Client: The target is a DUF2605 domain-containing protein from Cyanobacteriota, possibly just one domain of it. The site is a helical surface, and the binder is a nanobody.

Target sequence: MSRPHIPEPSLLKKVLEPLLEDFQYWFERSRTFLETETIEFLETHEQQDLLHRVIKAQQEVNSAKMMLEATGCQAGVDMSVLMPWHHLLTECWQISMRFRAQHSQALNVRE

Starting nanobody: QVQLQESGGGLVQPGGSLRLSCAASGTGANLNSMGWYRQAPGKERELVASILSGGLTNYAESVEGRFTISRDNVKNTLYLQMNSLKPEDTAMYYCRDERRGSWGQGTQVTVSS

Predicted complex (target, then binder):
């Protein structure tokens, strides 16, 4: 786990802003996946819970990015928030990879 | 336009190691959100590892603990260190700039005894 420095405003913009944009990108990709696919190895409530958590995380990331911009890059983001976002994204990514592997195996078996 | 060039693939015995490189070039080239993908014969291209702008990484379960994604932002080069290679790791490996959707041409990794 990397330790945040006492950051200069330009360092916050160079490091934190791109990180927030990456979370925005990956959570949107995950949300689209969860909204458009039926994931057969999840119960319906598990998929809905995951989707709701992703939507909430999107809102949190968007708010953090607006705060960073509004304060002229004077505000940081606490590690207590970054780590849950990372864990959620990892969960979504592992589910997506499992889903795609099962689709590939099904196609191969039919041959 | 961002151009990506992979290198470092080859033929290796099971248990061996390889280090793949992906050099990024072009106007606006950066390595903020990058991924390594692989495609085995007859299968779809699959994400193997990714790295975000803060250095946060994710790995496919099948490679966790064996592969390490990293980058050198001074050289604009993305790396994939692959240890303890197995025959099922045989594939064409591609790097991708996730935000721009750009792909490299690929480098072949073959693990065979």
């Amino acid at each position: 786990m990397s330790r945040p420095h006492i950051p200069e405003p330009s360092l916050l913009k160079k490091v934190l802003e791109p990180l927030l944009e990456d979370f925005q990108y990956w959570f949107e990709r995950s949300r689209t996946f969860l909204e458009t696919e039926t994931i057969e190895f999840l119960e319906t409530h598990e998929q809905q819970d995951l989707l709701h958590r992703v939507i909430k995380a999107q809102q949190e990331v968007n708010s953090a990015k607006m705060m960073l911009e509004a304060t002229g890059c004077q505000a940081g983001v606490d590690m207590s928030v970054l780590m849950p976002w990372h864990h959620l994204l990892t969960e979504c990514w592992q589910i997506s990879m499992r889903f795609r592997a099962q689709h590939s195996q099904a196609l191969n078996v039919r041959e | 336009q961002v151009q990506l060039q992979e290198s470092g693939g080859g033929l290796v015995q099971p248990g061996g190691s390889l280090r793949l490189s992906c050099a990024a070039s072009g106007t606006g080239a950066n390595l903020n959100s990058m991924g390594w993908y692989r495609q085995a014969p007859g299968k779809e291209r699959e994400l193997v590892a990714s790295i975000l702008s803060g250095g946060l990484t994710n790995y496919a379960e099948s490679v966790e603990g064996r592969f390490t994604i990293s980058r050198d932002n001074v050289k604009n080069t993305l790396y994939l260190q692959m240890n303890s290679l197995k025959p099922e790791d045989t594939a064409m490996y591609y790097c991708r700039d996730e935000r721009r959707g750009s792909w490299g041409q690929g480098t072949q990794v073959t693990v065979s005894s």

How do they meet?

Consultant: All structures and binding outcomes here are computed, not measured. Numbering is sequential along each chain, with no antibody scheme. The binder's Leu52 lies against target Leu19, Asp22, Phe23 and Trp26, and its Leu47 against target Trp26, Trp93 and Met97. Binder Arg99 forms salt bridges with target Glu21 and Asp22, and binder Glu98 with target Arg29.

Client: What does Asn32Arg do in CDR1?

Consultant: It makes no real difference in silico. Asparagine only grazes target Pro18 and Asp22, while arginine rests on Pro18 and pairs with Glu21. Binder Arg99 loses its salt bridge to target Asp22, however, which may cancel the gain.

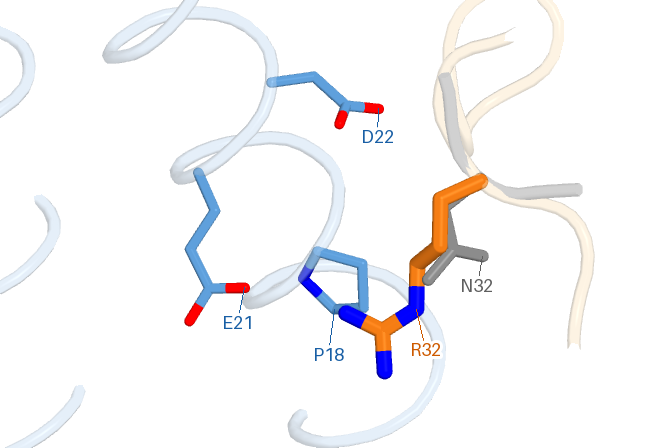
Asn32Arg, with the old side chain gray, the new one orange, and target Pro18, Glu21 and Asp22 blue. Dashes in these pictures mark polar contacts in a single prediction; only those that persist from model to model count as bonds in the text.

Client: And Asn32Leu?

Consultant: Predicted binding again stays level. Leucine, like asparagine, only brushes target Pro18 and Asp22, and some packing elsewhere is lost.

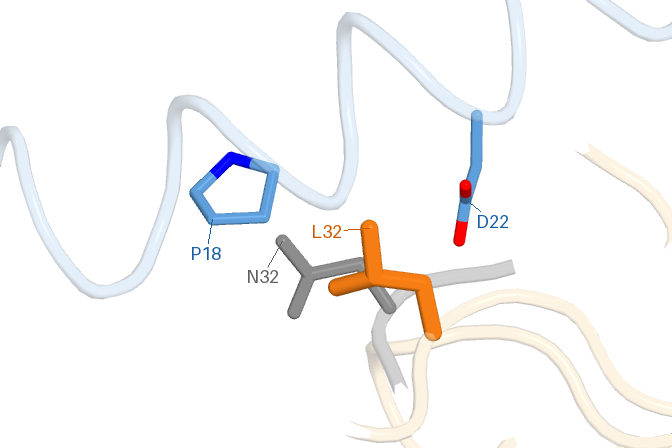
Asn32Leu beside target Pro18 and Asp22.

Client: What about Leu56Gln in CDR2?

Consultant: It is expected to hurt. Leucine sits against target His86, whereas the glutamine variant cannot be placed reliably. A preference for a nonpolar side chain is plausible but uncertain.

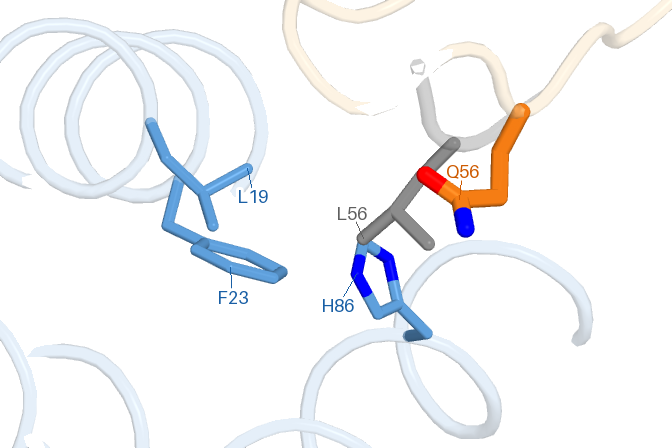
Leu56Gln with target Leu19, Phe23 and His86.

Client: How does Asn58Tyr fare, in the same loop?

Consultant: The modelled interaction gets stronger, and this variant becomes the current lead. Asparagine hydrogen-bonds to target Thr90 and touches Trp93; the tyrosine ring instead covers target His86, His87 and Thr90. The whole binder also shifts, bringing its framework Tyr37 onto target Met97 and its Glu44 into a salt bridge with target Arg98, so the benefit may extend beyond the ring.

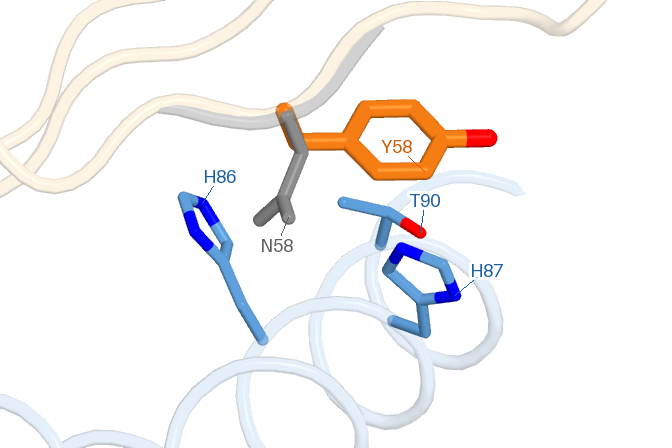
Asn58Tyr near target His86, His87 and Thr90, with the old binder overlaid on the new pose.

Client: What happens with Asn32Arg/Ser33Asn in CDR1?

Consultant: The pair underperforms badly in silico. In the current lead both original residues skim target Asp22, and the serine also skims Trp26. The variant has no trustworthy pose, and the loss cannot be assigned to either change.

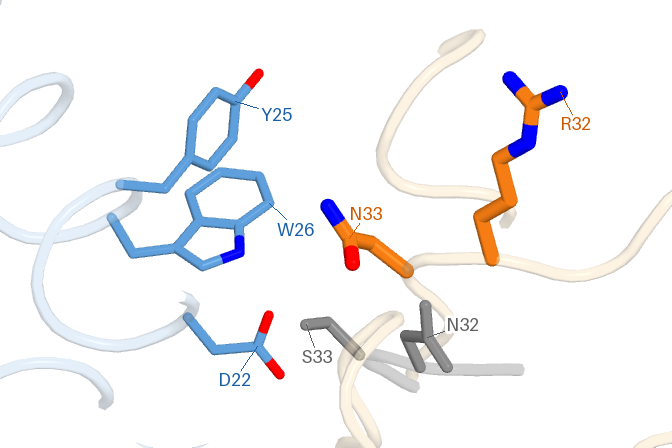
Asn32Arg/Ser33Asn with target Asp22, Tyr25 and Trp26.

Client: And Glu98Leu in CDR3?

Consultant: The modelled interaction gets much stronger, and the change joins Tyr58 in the current lead. In the shifted pose, glutamate lies against target Trp26 and Trp93 with no salt bridge. Leucine keeps the Trp93 packing and adds a backbone hydrogen bond to Trp26, while binder Arg45 gains one to target Gln94. Removing an unpaired charge from aromatic surroundings probably helps.

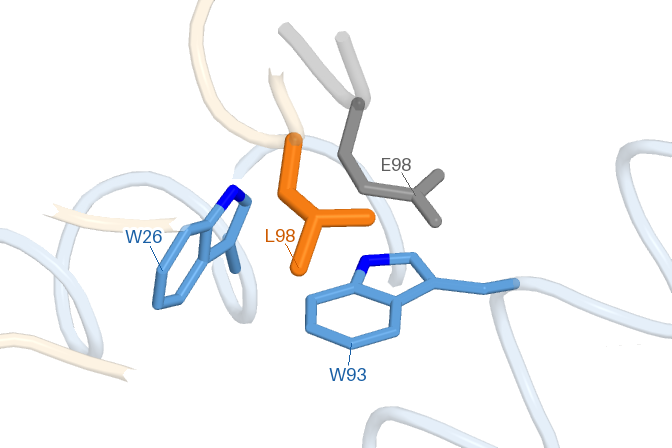
Glu98Leu beside target Trp26 and Trp93.

Client: What does Ser53Ala do in CDR2?

Consultant: It is predicted to be neutral. Alanine still touches target Leu19 but gives up serine's hydrogen bond to Asp22, suggesting that this bond is dispensable.

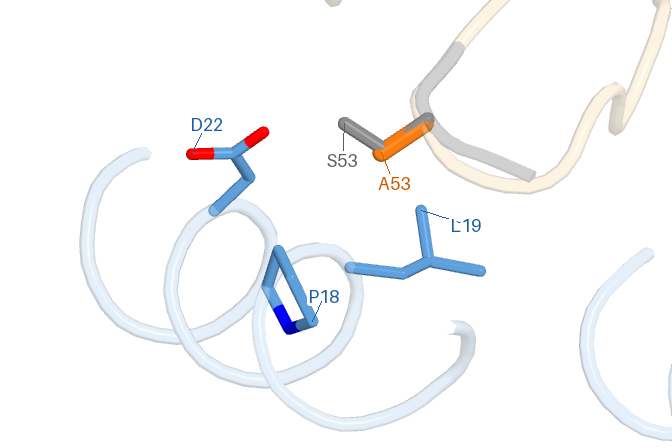
Ser53Ala with target Pro18, Leu19 and Asp22.

Client: And Arg99Lys in CDR3?

Consultant: Computed binding holds steady, so arginine stays. Lysine preserves the salt bridge to target Asp22 and the packing on Tyr25, trading a backbone hydrogen bond to Tyr25 for contact with Trp26. Either positive side chain seems to serve.

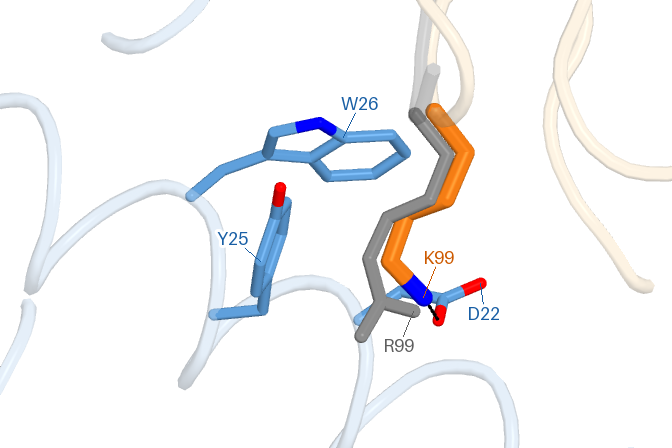
Arg99Lys with target Asp22, Tyr25 and Trp26.

Client: How about Ser50Phe in CDR2?

Consultant: It is expected to hurt a great deal. Serine hydrogen-bonds to target His86, and no dependable pose emerges with phenylalanine. The ring lacks the hydroxyl and may be too large for the space.

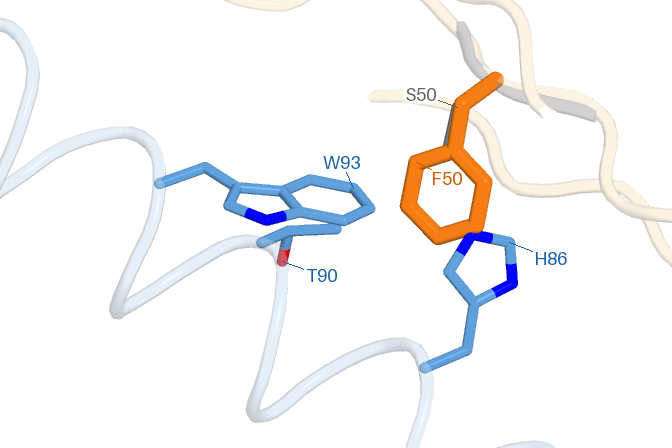
Ser50Phe overlaid on the earlier pose, with target His86, Thr90 and Trp93.

Client: What comes of Tyr58Gly?

Consultant: The modelled interaction gets far weaker. Tyrosine spans target His86, His87 and Thr90, while glycine hardly reaches His86. New packing by binder Ser53 and Leu56 apparently cannot replace that surface, and glycine may also loosen the loop.

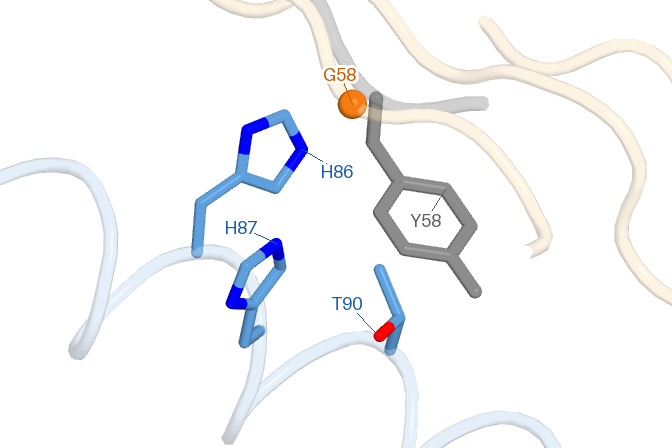
Tyr58Gly beside target His86, His87 and Thr90.

Client: And Ser33Arg/Arg99Pro, across CDR1 and CDR3?

Consultant: This variant underperforms heavily in silico. In the current lead, serine hydrogen-bonds to target Asp22 and touches Trp26, while arginine pairs with Asp22 and engages target Tyr25. The variant's placement is uncertain. Crowding at binder position 33, or lost charge and a constrained backbone at 99, could be responsible.

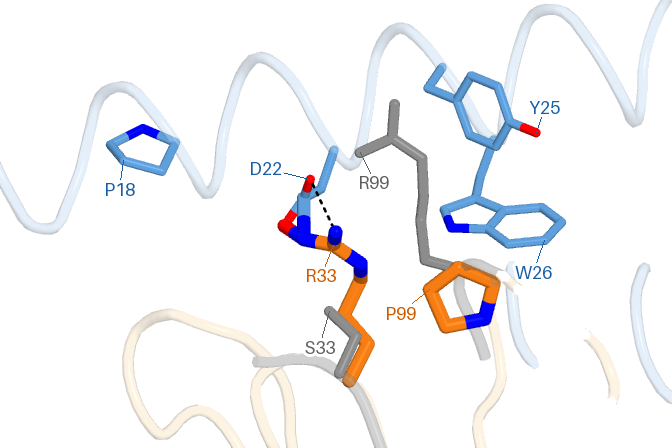
Ser33Arg/Arg99Pro with target Pro18, Asp22, Tyr25 and Trp26.

Client: What about Thr57Leu in CDR2?

Consultant: The prediction hardly moves, and threonine stays. Both residues make only glancing contact with target His86, though binder Leu56 gains packing on target Phe23.

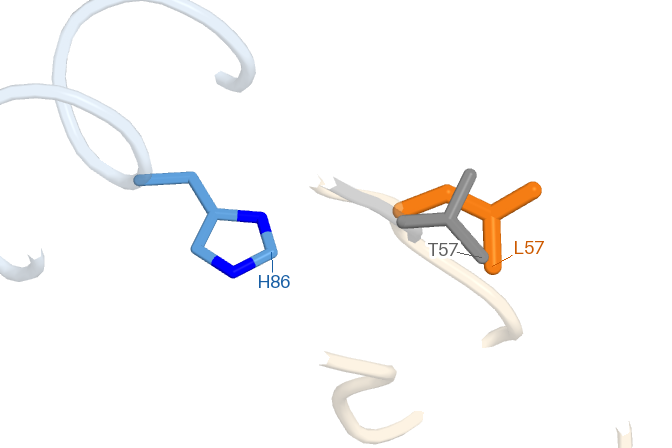
Thr57Leu near target His86.

Client: And Thr57Asn?

Consultant: Here the modelled interaction gets much weaker. Asparagine also just grazes target His86. Elsewhere, binder Leu47 loses a backbone hydrogen bond to target Gln94, binder Ser53 gains one to target Asp22, and some packing is exchanged. These contacts do not explain so large a drop.

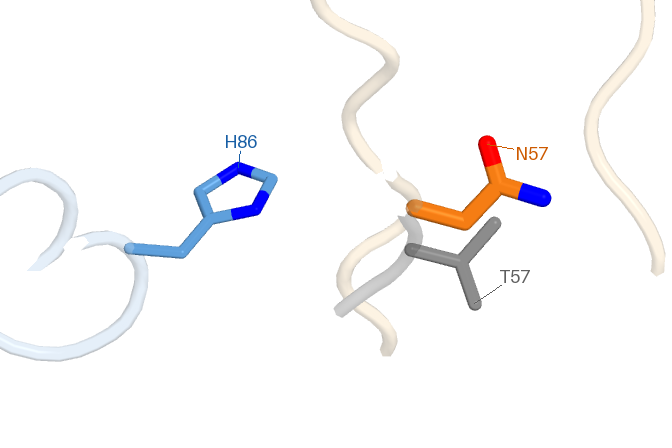
Thr57Asn near target His86.

Client: How does Leu98Tyr do?

Consultant: It underperforms by a wide margin in silico. Leucine fits against target Trp93 with a backbone hydrogen bond to Trp26, but tyrosine yields no reliable arrangement. Given the glutamate result, this spot may favor a moderately sized, fully nonpolar side chain.

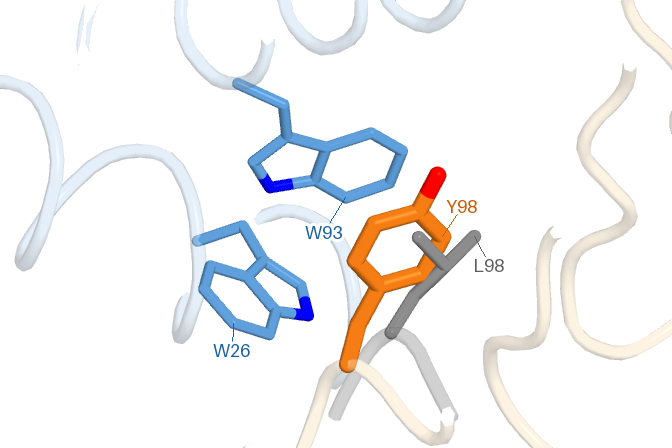
Leu98Tyr beside target Trp26 and Trp93.

Client: What about Leu52Ile/Tyr58Val, both in CDR2?

Consultant: Together they are expected to hurt severely. Isoleucine keeps leucine's contacts with target Leu19, Phe23 and His86 but loses Trp26. Valine touches the same residues as tyrosine, presumably over less area. Binder Arg96 also comes near the like-charged target Arg100. Neither change can be singled out.

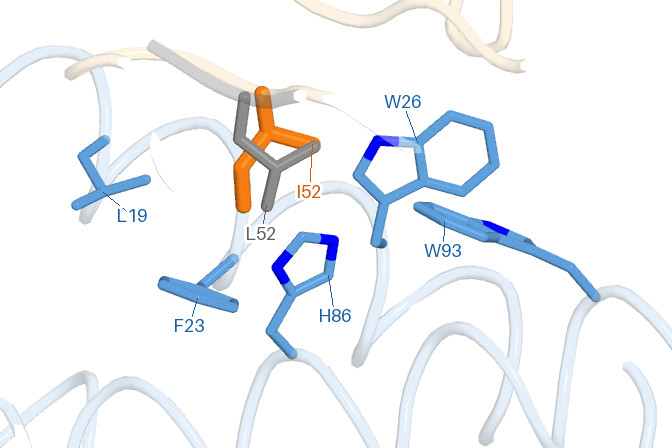
Leu52Ile with target Leu19, Phe23, Trp26, His86 and Trp93.

Client: And Ser33Asn/Tyr58Asn?

Consultant: This pair outperforms the current lead in silico and replaces it. Binder Asn33 hydrogen-bonds to both target Asp22 and Trp26, where serine bonds only to Asp22. Binder Asn58 keeps contact with target His86 and Thr90 but loses His87, and binder Leu47 and Leu52 gain packing on target Trp93. The added hydrogen bond may contribute, though no variant isolates it.

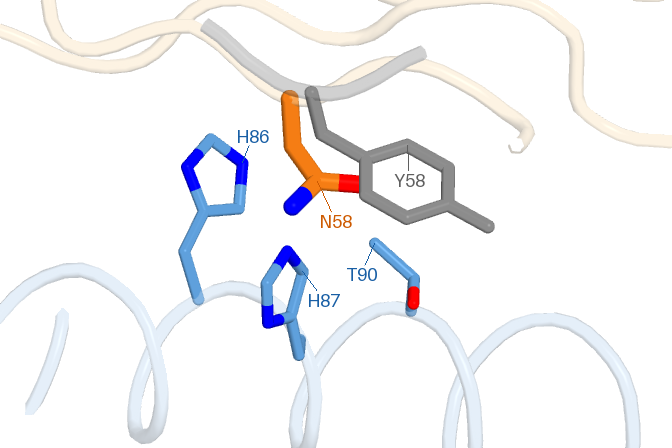
Tyr58Asn beside target His86, His87 and Thr90.

Client: What does Ser50Leu do?

Consultant: The modelled interaction gets far weaker, so serine stays. Leucine's side chain cannot make serine's hydrogen bond to target His86, and the variant has no credible pose. As with phenylalanine, the cause could be added bulk or the missing hydroxyl.

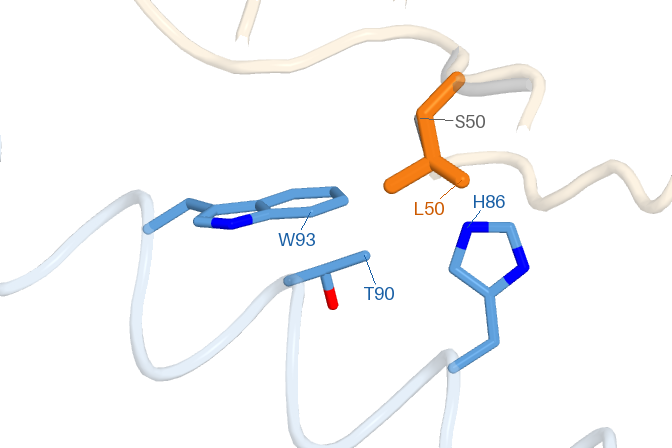
Ser50Leu overlaid on the earlier pose, with target His86, Thr90 and Trp93.

Client: Which design is best overall?

Consultant: The one carrying Ser33Asn/Glu98Leu, with position 58 back at its original asparagine. It far outperforms the start in silico, and its interface is predicted with confidence.

Final nanobody: QVQLQESGGGLVQPGGSLRLSCAASGTGANLNNMGWYRQAPGKERELVASILSGGLTNYAESVEGRFTISRDNVKNTLYLQMNSLKPEDTAMYYCRDLRRGSWGQGTQVTVSS

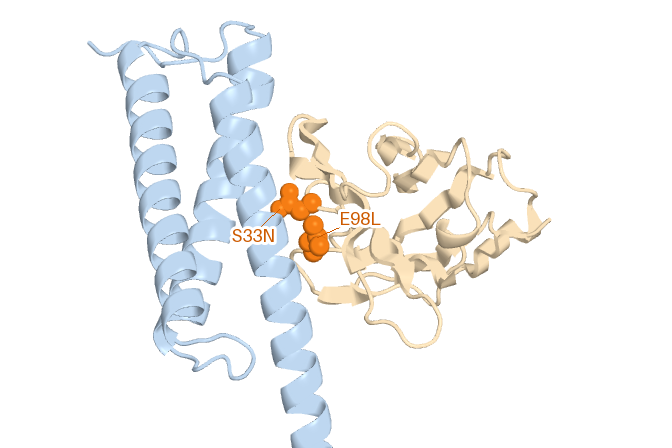
The final complex, with the target pale blue, the binder pale orange, and side chains that differ from the start as orange spheres.

Client: So what does this target want from a binder?

Consultant: The predictions favor a nonpolar core with well-placed polar partners. Binder Leu98 covers target Trp26 and Trp93, binder Leu52 and Leu56 meet target Leu19, Phe23 and His86, and the binder's framework Leu47 lies on target Thr90, Trp93 and Gln94.

Around that core, they favor arginine or lysine at binder position 99 to pair with target Asp22, and a small hydrogen-bonding serine at 50 facing target His86. Position 58 seems to need a side chain that reaches target Thr90: tyrosine serves, as does asparagine when combined with binder Asn33.

They disfavor glutamate or tyrosine at binder position 98, bulky nonpolar residues at 50, glutamine at 56, asparagine at 57 and glycine at 58. The single changes at 32 and 53 matter little. Finally, context counts: Ser33Asn appears in both a much poorer variant and the best one, so judge each change alongside the rest of the design.